Antibody Fv design against a Gluconacetobacter NIPSNAP family protein

The site on this NIPSNAP family protein from Gluconacetobacter is largely helical and mixes charged, amide and hydrophobic side chains. A binder faces the problem of covering nonpolar surface without stranding the polar groups beside it. The structures and affinity changes described here came from a prediction model and are plausible estimates, not measurements.

Target sequence: MISEERKYRLVPGSMAEFISLYKAEGYPIISRYATLVGCWTHESGVLNTISFIWSYDSFVERDRQRQLLAANPQWQDFNRKIIGFITFQESIFLKSISLS

Starting Fv: VH: EVQLVESGGGLVQPGGSLRLSCATSGFTLGLAFMSWVRQAPGKGLVWIGEVIAGTSETNYTPSLKDQFTISRDNAKNTLYLQMNSLRAEDTAVYYCTRTLDLGDIPIPHTLEYWGQGTLVTVSS VL: DIQMTQSPSSLSASVGDRVTITCRASQDISKFLNWYQQKPGKAPKLLIYYTSRLQSGVPSRFSGSGSGTDFTFTISSLQPEDIATYYCQQSDTAPVTFGQGTKLEIK

Predicted structure:
Amino acid sequence: MISEERKYRLVPGSMAEFISLYKAEGYPIISRYATLVGCWTHESGVLNTISFIWSYDSFVERDRQRQLLAANPQWQDFNRKIIGFITFQESIFLKSISLS
Amino acid sequence: EVQLVESGGGLVQPGGSLRLSCATSGFTLGLAFMSWVRQAPGKGLVWIGEVIAGTSETNYTPSLKDQFTISRDNAKNTLYLQMNSLRAEDTAVYYCTRTLDLGDIPIPHTLEYWGQGTLVTVSS
Amino acid sequence: DIQMTQSPSSLSASVGDRVTITCRASQDISKFLNWYQQKPGKAPKLLIYYTSRLQSGVPSRFSGSGSGTDFTFTISSLQPEDIATYYCQQSDTAPVTFGQGTKLEIK
């Protein structure tokens, strides 16, 4: 299992609208292709930043699911709506560890 | 790094056909919006059409729709442009392009990467 | 189809000058407008997308503004390497359409 953190820095003042749009349109779509581990707004450091962590069974499965997501017309439409919010983005891959 | 390399251009007679190829590397071809754009000598840019990210679906400039077909082979990392019933006005440099990608968010219609182009000359 | 009209068609300016090119869309395209630079014998290069966002590696002397139907591209201090033809392009609606281009020369 792998996880991917998607970090988005947004236009200042747009966080509430972005979250509303993502909740209404983005999440219902992408959740069919990936499992959400969690979503956080950054309360310190670089402000106006939101992080999503998604999980997949493997990198191969992630690539397969990302191809299916890219083909979804509603996802394509959603992407056009969010381009105006995002000023920076970053992807970080994470592996689970056990603390027992 | 992203690379796009067009090939298959050359001299063709009016009424003829030609297939252009665009060899791609540095990204997953099947996840990208890919387009063909042409430019006649000394003229502006004309968008021919696109293949939609994650699909085999295509969209074309309406006046060119019956003449051109865009396809891709994801296993070979190659985009194609099939050109039919060519006329002198189709003489141009043909560019392969890939859209802007904000990480895993491909953005249609913003043409970030361009190949060097391949010249097609339609002359009798 | 959305018609894109650039002005002027050609422009001559001195090194250090502020250069302005305008682009008008035949209908409201929000902020879905891009600017490209094309040097002779080369492919176009994306400079600016979404009206005002600089592509990675593009010098800060380049800028864009506008919304709706009227858009402006500016070079704050012209450099010798900026000799090129500049194209606007709407990214709102297929088919994708370009302005006719503005040829920029150094005096």
């Amino acid at each position: 299992m792998i996880s991917e953190e998607r970090k988005y820095r947004l236009v200042p003042g747009s966080m509430a609208e972005f979250i509303s749009l993502y909740k209404a349109e983005g999440y219902p779509i992408i959740s069919r292709y990936a499992t959400l581990v969690g979503c956080w707004t950054h309360e310190s450091g670089v402000l106006n930043t939101i992080s999503f962590i998604w999980s997949y069974d493997s990198f191969v499965e992630r690539d397969r699911q990302r191809q299916l997501l890219a083909a979804n017309p509603q996802w394509q439409d959603f992407n056009r709506k969010i381009i105006g919010f995002i000023t920076f983005q970053e992807s970080i891959f994470l592996k689970s560890i056990s603390l027992s | 790094e992203v690379q796009l390399v067009e090939s298959g251009g050359g001299l063709v007679q009016p009424g003829g056909s030609l297939r252009l190829s665009c060899a791609t590397s540095g990204f997953t071809l099947g996840l990208a919006f890919m387009s063909w754009v042409r430019q006649a000598p000394g003229k502006g840019l004309v968008w021919i059409g696109e293949v939609i990210a994650g699909t085999s679906e295509t969209n074309y400039t309406p006046s060119l729709k019956d003449q051109f077909t865009i396809s891709r082979d994801n296993a070979k990392n190659t985009l194609y442009l099939q050109m039919n019933s060519l006329r002198a006005e189709d003489t141009a440099v043909y560019y392969c392009t890939r859209t802007l990608d904000l990480g895993d968010i491909p953005i249609p219609h913003t043409l970030e990467y361009w190949g060097q182009g391949t010249l097609v000359t339609v002359s009798s | 189809d959305i018609q894109m009209t650039q002005s002027p068609s050609s422009l001559s300016a001195s090194v250090g000058d502020r250069v302005t090119i305008t682009c008008r869309a035949s209908q409201d395209i929000s902020k879905f407008l891009n600017w490209y630079q094309q040097k002779p014998g080369k492919a176009p290069k994306l400079l600016i997308y979404y009206t005002s966002r600089l592509q990675s590696g593009v010098p800060s002397r380049f800028s864009g503004s506008g919304s709706g139907t009227d858009f402006t591209f500016t070079i704050s201090s012209l450099q010798p390497e900026d000799i090129a033809t500049y194209y606007c392009q709407q990214s709102d609606t297929a088919p994708v359409t370009f302005g006719q281009g503005t040829k920029l020369e150094i005096k």

Numbering is sequential along each chain. Binder residues are marked heavy or light, and unmarked residues belong to the target. A script chose the substitutions, and each variant was built on the running best and compared with it. The starting design could not be placed reliably on the target.

Heavy L102I with light F32I lowered predicted affinity. The substitutions moved a side-chain branch in CDR-H3 and removed an aromatic ring from CDR-L1. The binding mode stayed uncertain, so contacts offered no explanation.

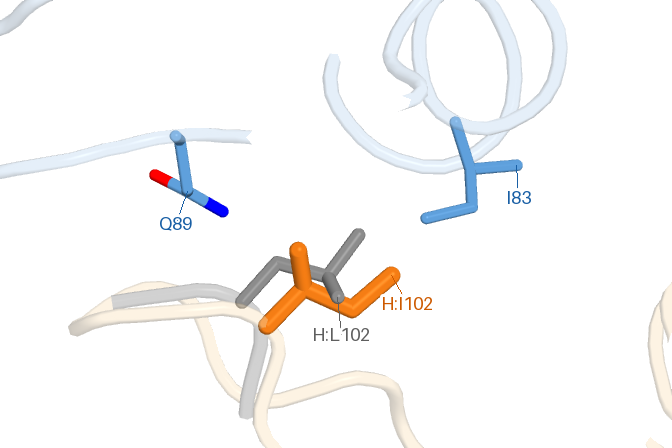
Heavy L102I with Ile83 and Gln89, showing the old side chain in gray, the new one in orange and target residues in blue. These views use one predicted model apiece and draw its polar contacts as dashes; the description keeps to bonds found in a majority of the models.

Heavy F33E also gave lower predicted affinity. An acid replaced a hydrophobic ring in CDR-H1, but neither design had a dependable placement from which to infer a cause.

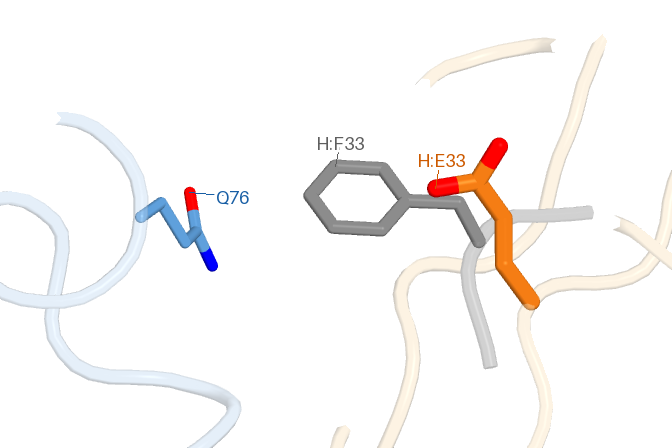
Heavy F33E with target Gln76.

Predicted affinity fell with heavy A53D and light S91Y. These added charge to CDR-H2 and bulk to CDR-L3 without settling the Fv on the target, and the starting design remained the running best.

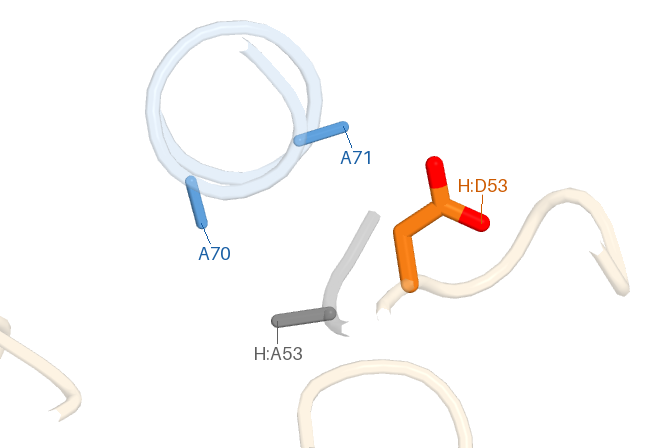
Heavy A53D with target Ala70 and Ala71.

Heavy P108Q raised predicted affinity and became the running best. The complex now had a defined arrangement, although heavy Gln108 made no consistent contact itself. Proline restricts the backbone, so its removal may have let CDR-H3 take a shape that suited the site.

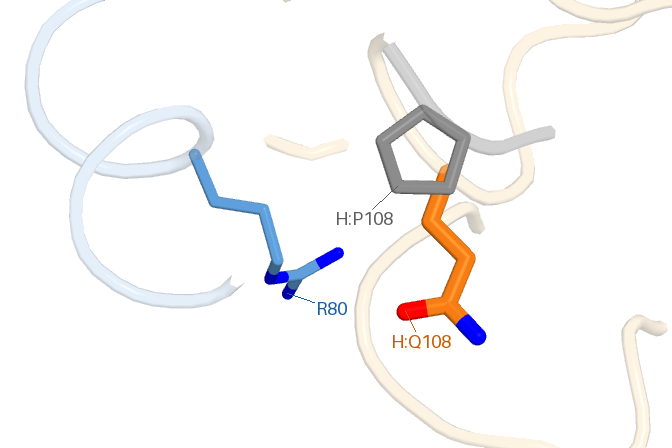
Heavy P108Q with target Arg80.

For heavy A53I/I105Y with light F32L/D92T, predicted affinity was far lower. Heavy Ala53 had grazed Ala70, Ala71 and Gln76, and heavy Ile105 had rested against Tyr8 and Asn79. Light Phe32 had lain against Arg80, which light Asp92 held by a salt bridge and a backbone hydrogen bond. The variant had no reliable placement. Crowding by the larger heavy-chain residues and a looser hold on Arg80 were both plausible causes.

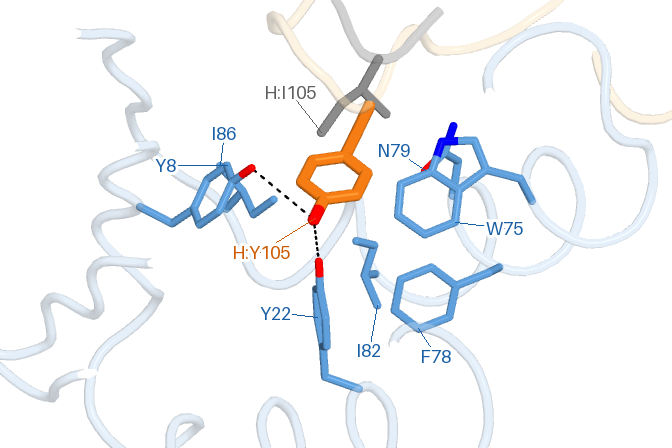
Heavy I105Y with target residues including Tyr8, Trp75, Asn79 and Ile82.

Heavy D104L with light F32W sharply lowered predicted affinity. Heavy Asp104 in CDR-H3 had formed salt bridges with Arg6 and Arg62 and a backbone hydrogen bond to Arg66, while sitting near the like charge of Glu4. The variant removed this acid, enlarged the ring beside Arg80 and left the binding mode unresolved.

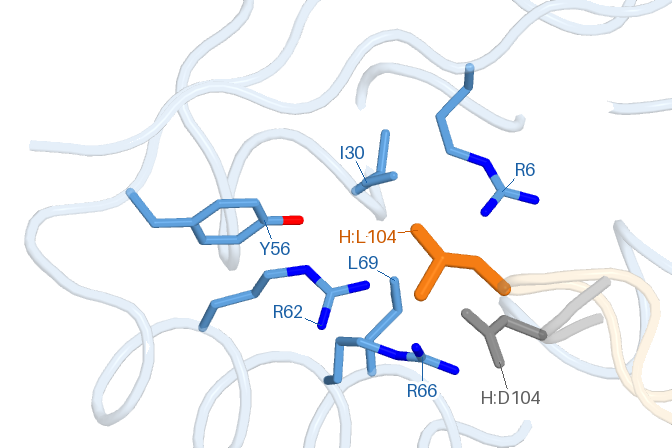
Heavy D104L with target residues including Arg6, Arg62 and Arg66.

Heavy D104L alone gave lower predicted affinity, though by a smaller margin. The leucine kept the backbone bond to Arg66 and leaned against that residue. In this background, the nonpolar contact and relief from Glu4 apparently did not repay the lost salt bridges.

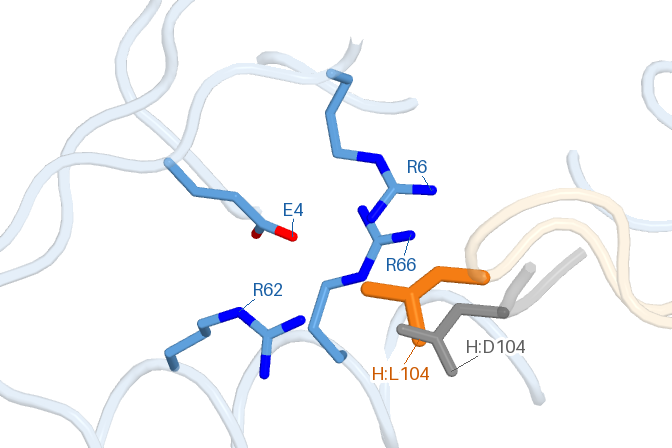
Heavy D104L with target Glu4, Arg6, Arg62 and Arg66.

With light Y50N, predicted affinity dropped steeply. Light Tyr50 in CDR-L2 had covered Ile83 and Gly84, and without it the Fv could not be placed with confidence. A broad ring presumably shielded this nonpolar patch as a short, polar amide could not.

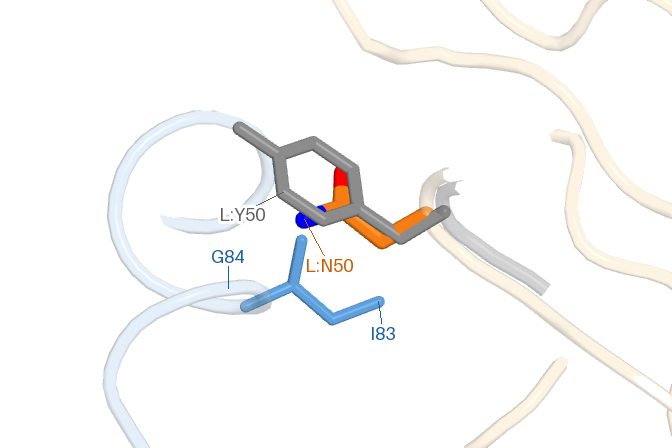
Light Y50N with target Ile83 and Gly84.

Heavy L31S/I52T/A53S/L100Y lowered predicted affinity. Heavy Leu31 had pressed against Gln67, which serine only brushed, and heavy Thr52 lost the isoleucine's faint contact with Gln76. Heavy position 53 stayed marginal, and heavy position 100 stayed out of steady contact. Elsewhere, heavy Thr55 left Ala71, and heavy Asp104 moved away from Glu4 but lost its bond to Arg66. Thinner coverage of the target helix may have been the cost.

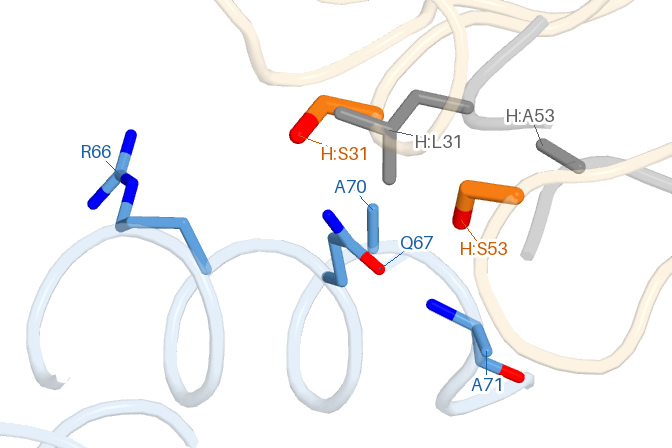
Heavy L31S/A53S with target Arg66, Gln67, Ala70 and Ala71.

Heavy T55I/I107V with light Y50R/R53S gave much lower predicted affinity. Heavy Thr55 had met Ala71, heavy Ile107 had lain against Asn79 and Ile83, and light Arg53 had hydrogen-bonded to the backbone of Ile83, Gly84 and Ile86. No trustworthy arrangement remained. Losing light Tyr50 might have been enough, given the asparagine result, but the substitutions were not separated.

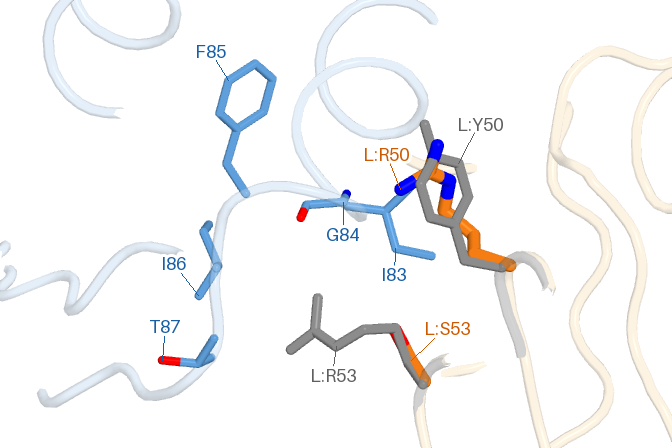
Light Y50R/R53S, laid onto the earlier design's pose, with target Ile83, Gly84 and Ile86.

Predicted affinity rose with heavy T110I and light F32W, and this variant became the running best. Light Trp32 reached Ile83 as well as Arg80, and heavy Ile110 skimmed Ile83, where threonine had made no steady contact. Heavy Ala53 and heavy Gln108 gained backbone hydrogen bonds to Gln76 and Arg80, respectively, while light Asp92 lost its salt bridge. Fuller burial of Ile83 may have helped, but the tryptophan had also appeared in a much poorer variant and could not be credited alone.

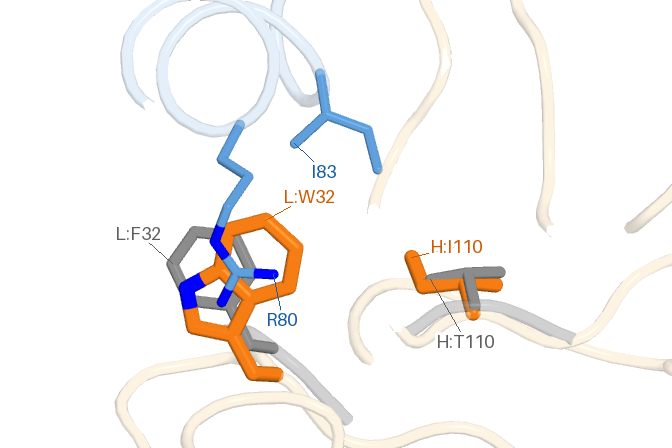
Light F32W and heavy T110I with target Arg80 and Ile83.

Heavy T28S/L29I/L31P/D104L increased predicted affinity and was carried forward. In CDR-H1, heavy Ser28 edged up to Asp63, heavy Ile29 made no steady contact, and heavy Pro31 covered Arg66 as well as Gln67. Heavy Leu104 gave up the aspartate's salt bridges and closeness to Glu4, lay against Arg66 and formed a backbone hydrogen bond to Trp75.

Nearby, heavy Asp101 gained a salt bridge with Arg66, heavy Leu102 reached Ile86, and the backbone bond of heavy Gly103 moved from Arg6 to Tyr8. The bonds just gained by heavy Ala53 and heavy Gln108 disappeared. Since heavy D104L alone had been unfavorable, it seemed to need this changed setting, in which another acid paired with a target arginine.

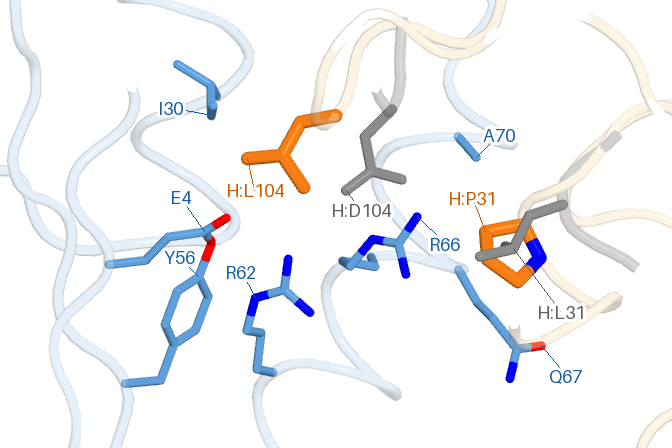
Heavy L31P/D104L with target residues including Glu4, Arg62, Arg66 and Gln67.

Heavy G30L with light S91D brought a large fall in predicted affinity. Heavy Leu30 only grazed Gln67, as glycine had. Light Asp91 turned a faint contact with Arg80 into a salt bridge and a backbone hydrogen bond. However, heavy Pro31 and heavy Asp101 lost Arg66, and heavy Leu102 lost Ile86, which suggested that the new ion pair did not make up for a disturbed heavy-chain fit.

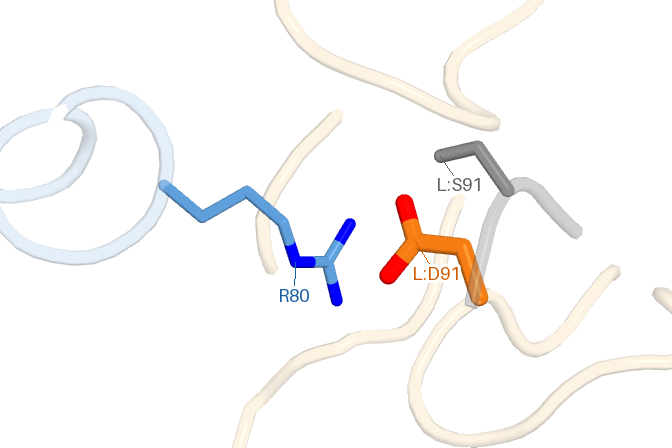
Light S91D with target Arg80.

Predicted affinity was far lower for heavy F33L/G54S/G103F/L104Y. Heavy Phe33 had rested on Gln76, heavy Gly54 had skirted Gln67 and Ala71, and heavy Gly103 and heavy Leu104 had engaged Tyr8, Arg66 and Trp75. The modelled complex became unreliable, perhaps because the new aromatic rings crowded a close-fitting stretch of CDR-H3.

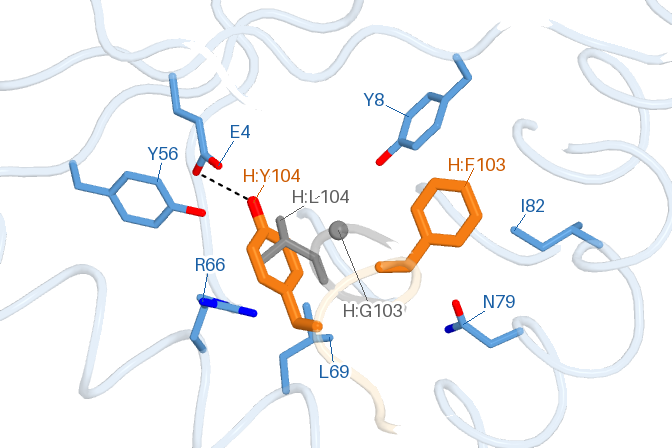
Heavy G103F/L104Y with target residues including Tyr8, Tyr56, Arg66 and Asn79.

Heavy G54W/P106R/I110F with light Y50H likewise cut predicted affinity heavily, leaving no clear binding mode. The variant put a large ring at heavy position 54 beside the target helix and replaced heavy Pro106, whose backbone had bonded to Asn79. It also altered both heavy Ile110 and light Tyr50 next to Ile83. Any of these could have spoiled the fit.

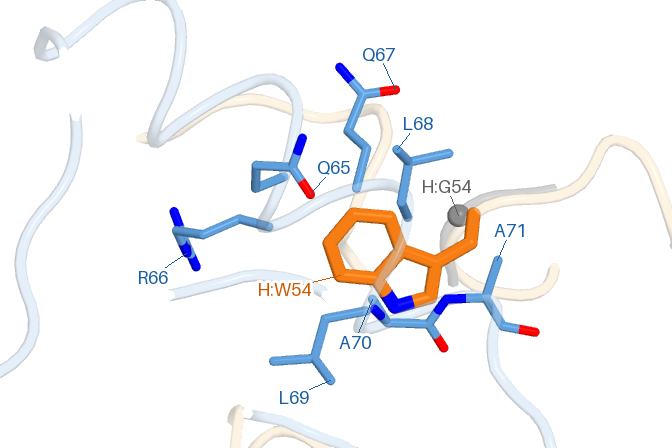
Heavy G54W, laid onto the earlier design's pose, with target residues including Gln67, Ala70 and Ala71.

Heavy A32S/S56D/T99G with light R53G gave higher predicted affinity and was kept. None of the heavy positions contacted the target steadily before or after, and light Gly53 lost the arginine's hydrogen bond to the Gly84 backbone. Heavy Phe33 left Gln76, but heavy Leu102 gained contact with Ile83, and the framework residue light Tyr49 bonded to the Ile86 backbone. The benefit was probably indirect, through small adjustments of the loops.

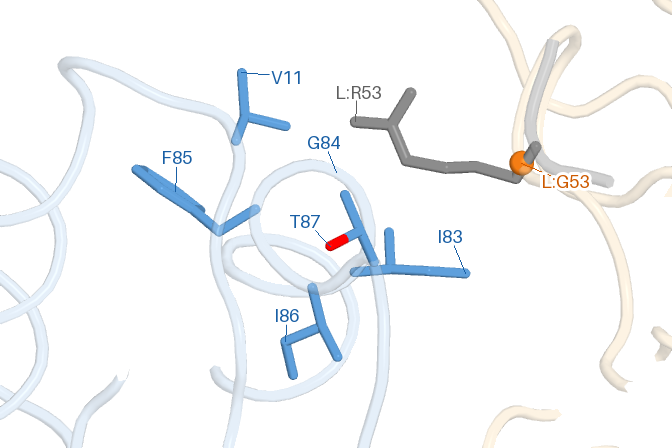
Light R53G with target residues including Ile83, Gly84 and Ile86.

That variant was the best overall, with a confidently modelled interface and far higher predicted affinity than the start. It carried heavy T28S/L29I/L31P/A32S/S56D/T99G/D104L/P108Q/T110I and light F32W/R53G.

Final Fv: VH: EVQLVESGGGLVQPGGSLRLSCATSGFSIGPSFMSWVRQAPGKGLVWIGEVIAGTDETNYTPSLKDQFTISRDNAKNTLYLQMNSLRAEDTAVYYCTRGLDLGLIPIQHILEYWGQGTLVTVSS VL: DIQMTQSPSSLSASVGDRVTITCRASQDISKWLNWYQQKPGKAPKLLIYYTSGLQSGVPSRFSGSGSGTDFTFTISSLQPEDIATYYCQQSDTAPVTFGQGTKLEIK

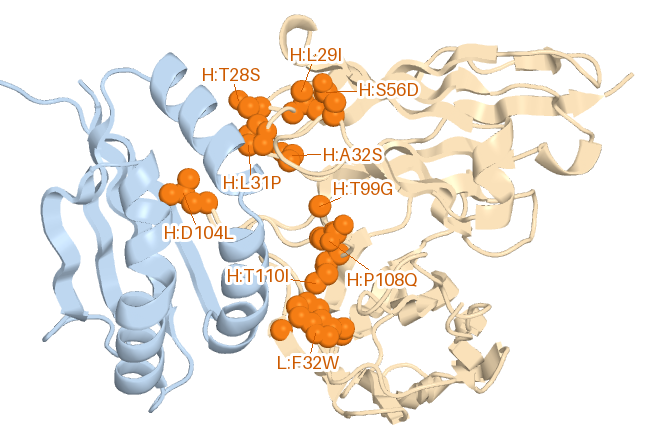
The final complex, with the target in pale blue, the binder in pale orange and side chains that differ from the start as orange spheres.

The predictions favored broad nonpolar coverage of Ile83, supplied by heavy Leu102, heavy Ile107, light Trp32, light Tyr49 and light Tyr50, with light Trp32 also lying against Arg80. They favored a largely aliphatic CDR-H3, in which heavy Leu104 met Arg6 and Arg66, and heavy Ile105 met Tyr8, Asn79 and Ile82. The backbone of heavy Gly103, heavy Leu104 and heavy Pro106 bonded to Tyr8, Trp75 and Asn79, and an acid at heavy position 101 paired with Arg66. Compact residues suited the neighboring helix, with heavy Ser28 at Asp63, heavy Pro31 at Arg66 and Gln67, and heavy Thr55 at Ala71.

The predictions argued against replacing light Tyr50 and against proline at heavy position 108. With less certainty, because these substitutions came in groups, they disfavored added bulk at heavy positions 30, 54 and 103, aromatic rings at heavy positions 104 and 105, and a new salt bridge to Arg80 at the expense of the Arg66 contacts.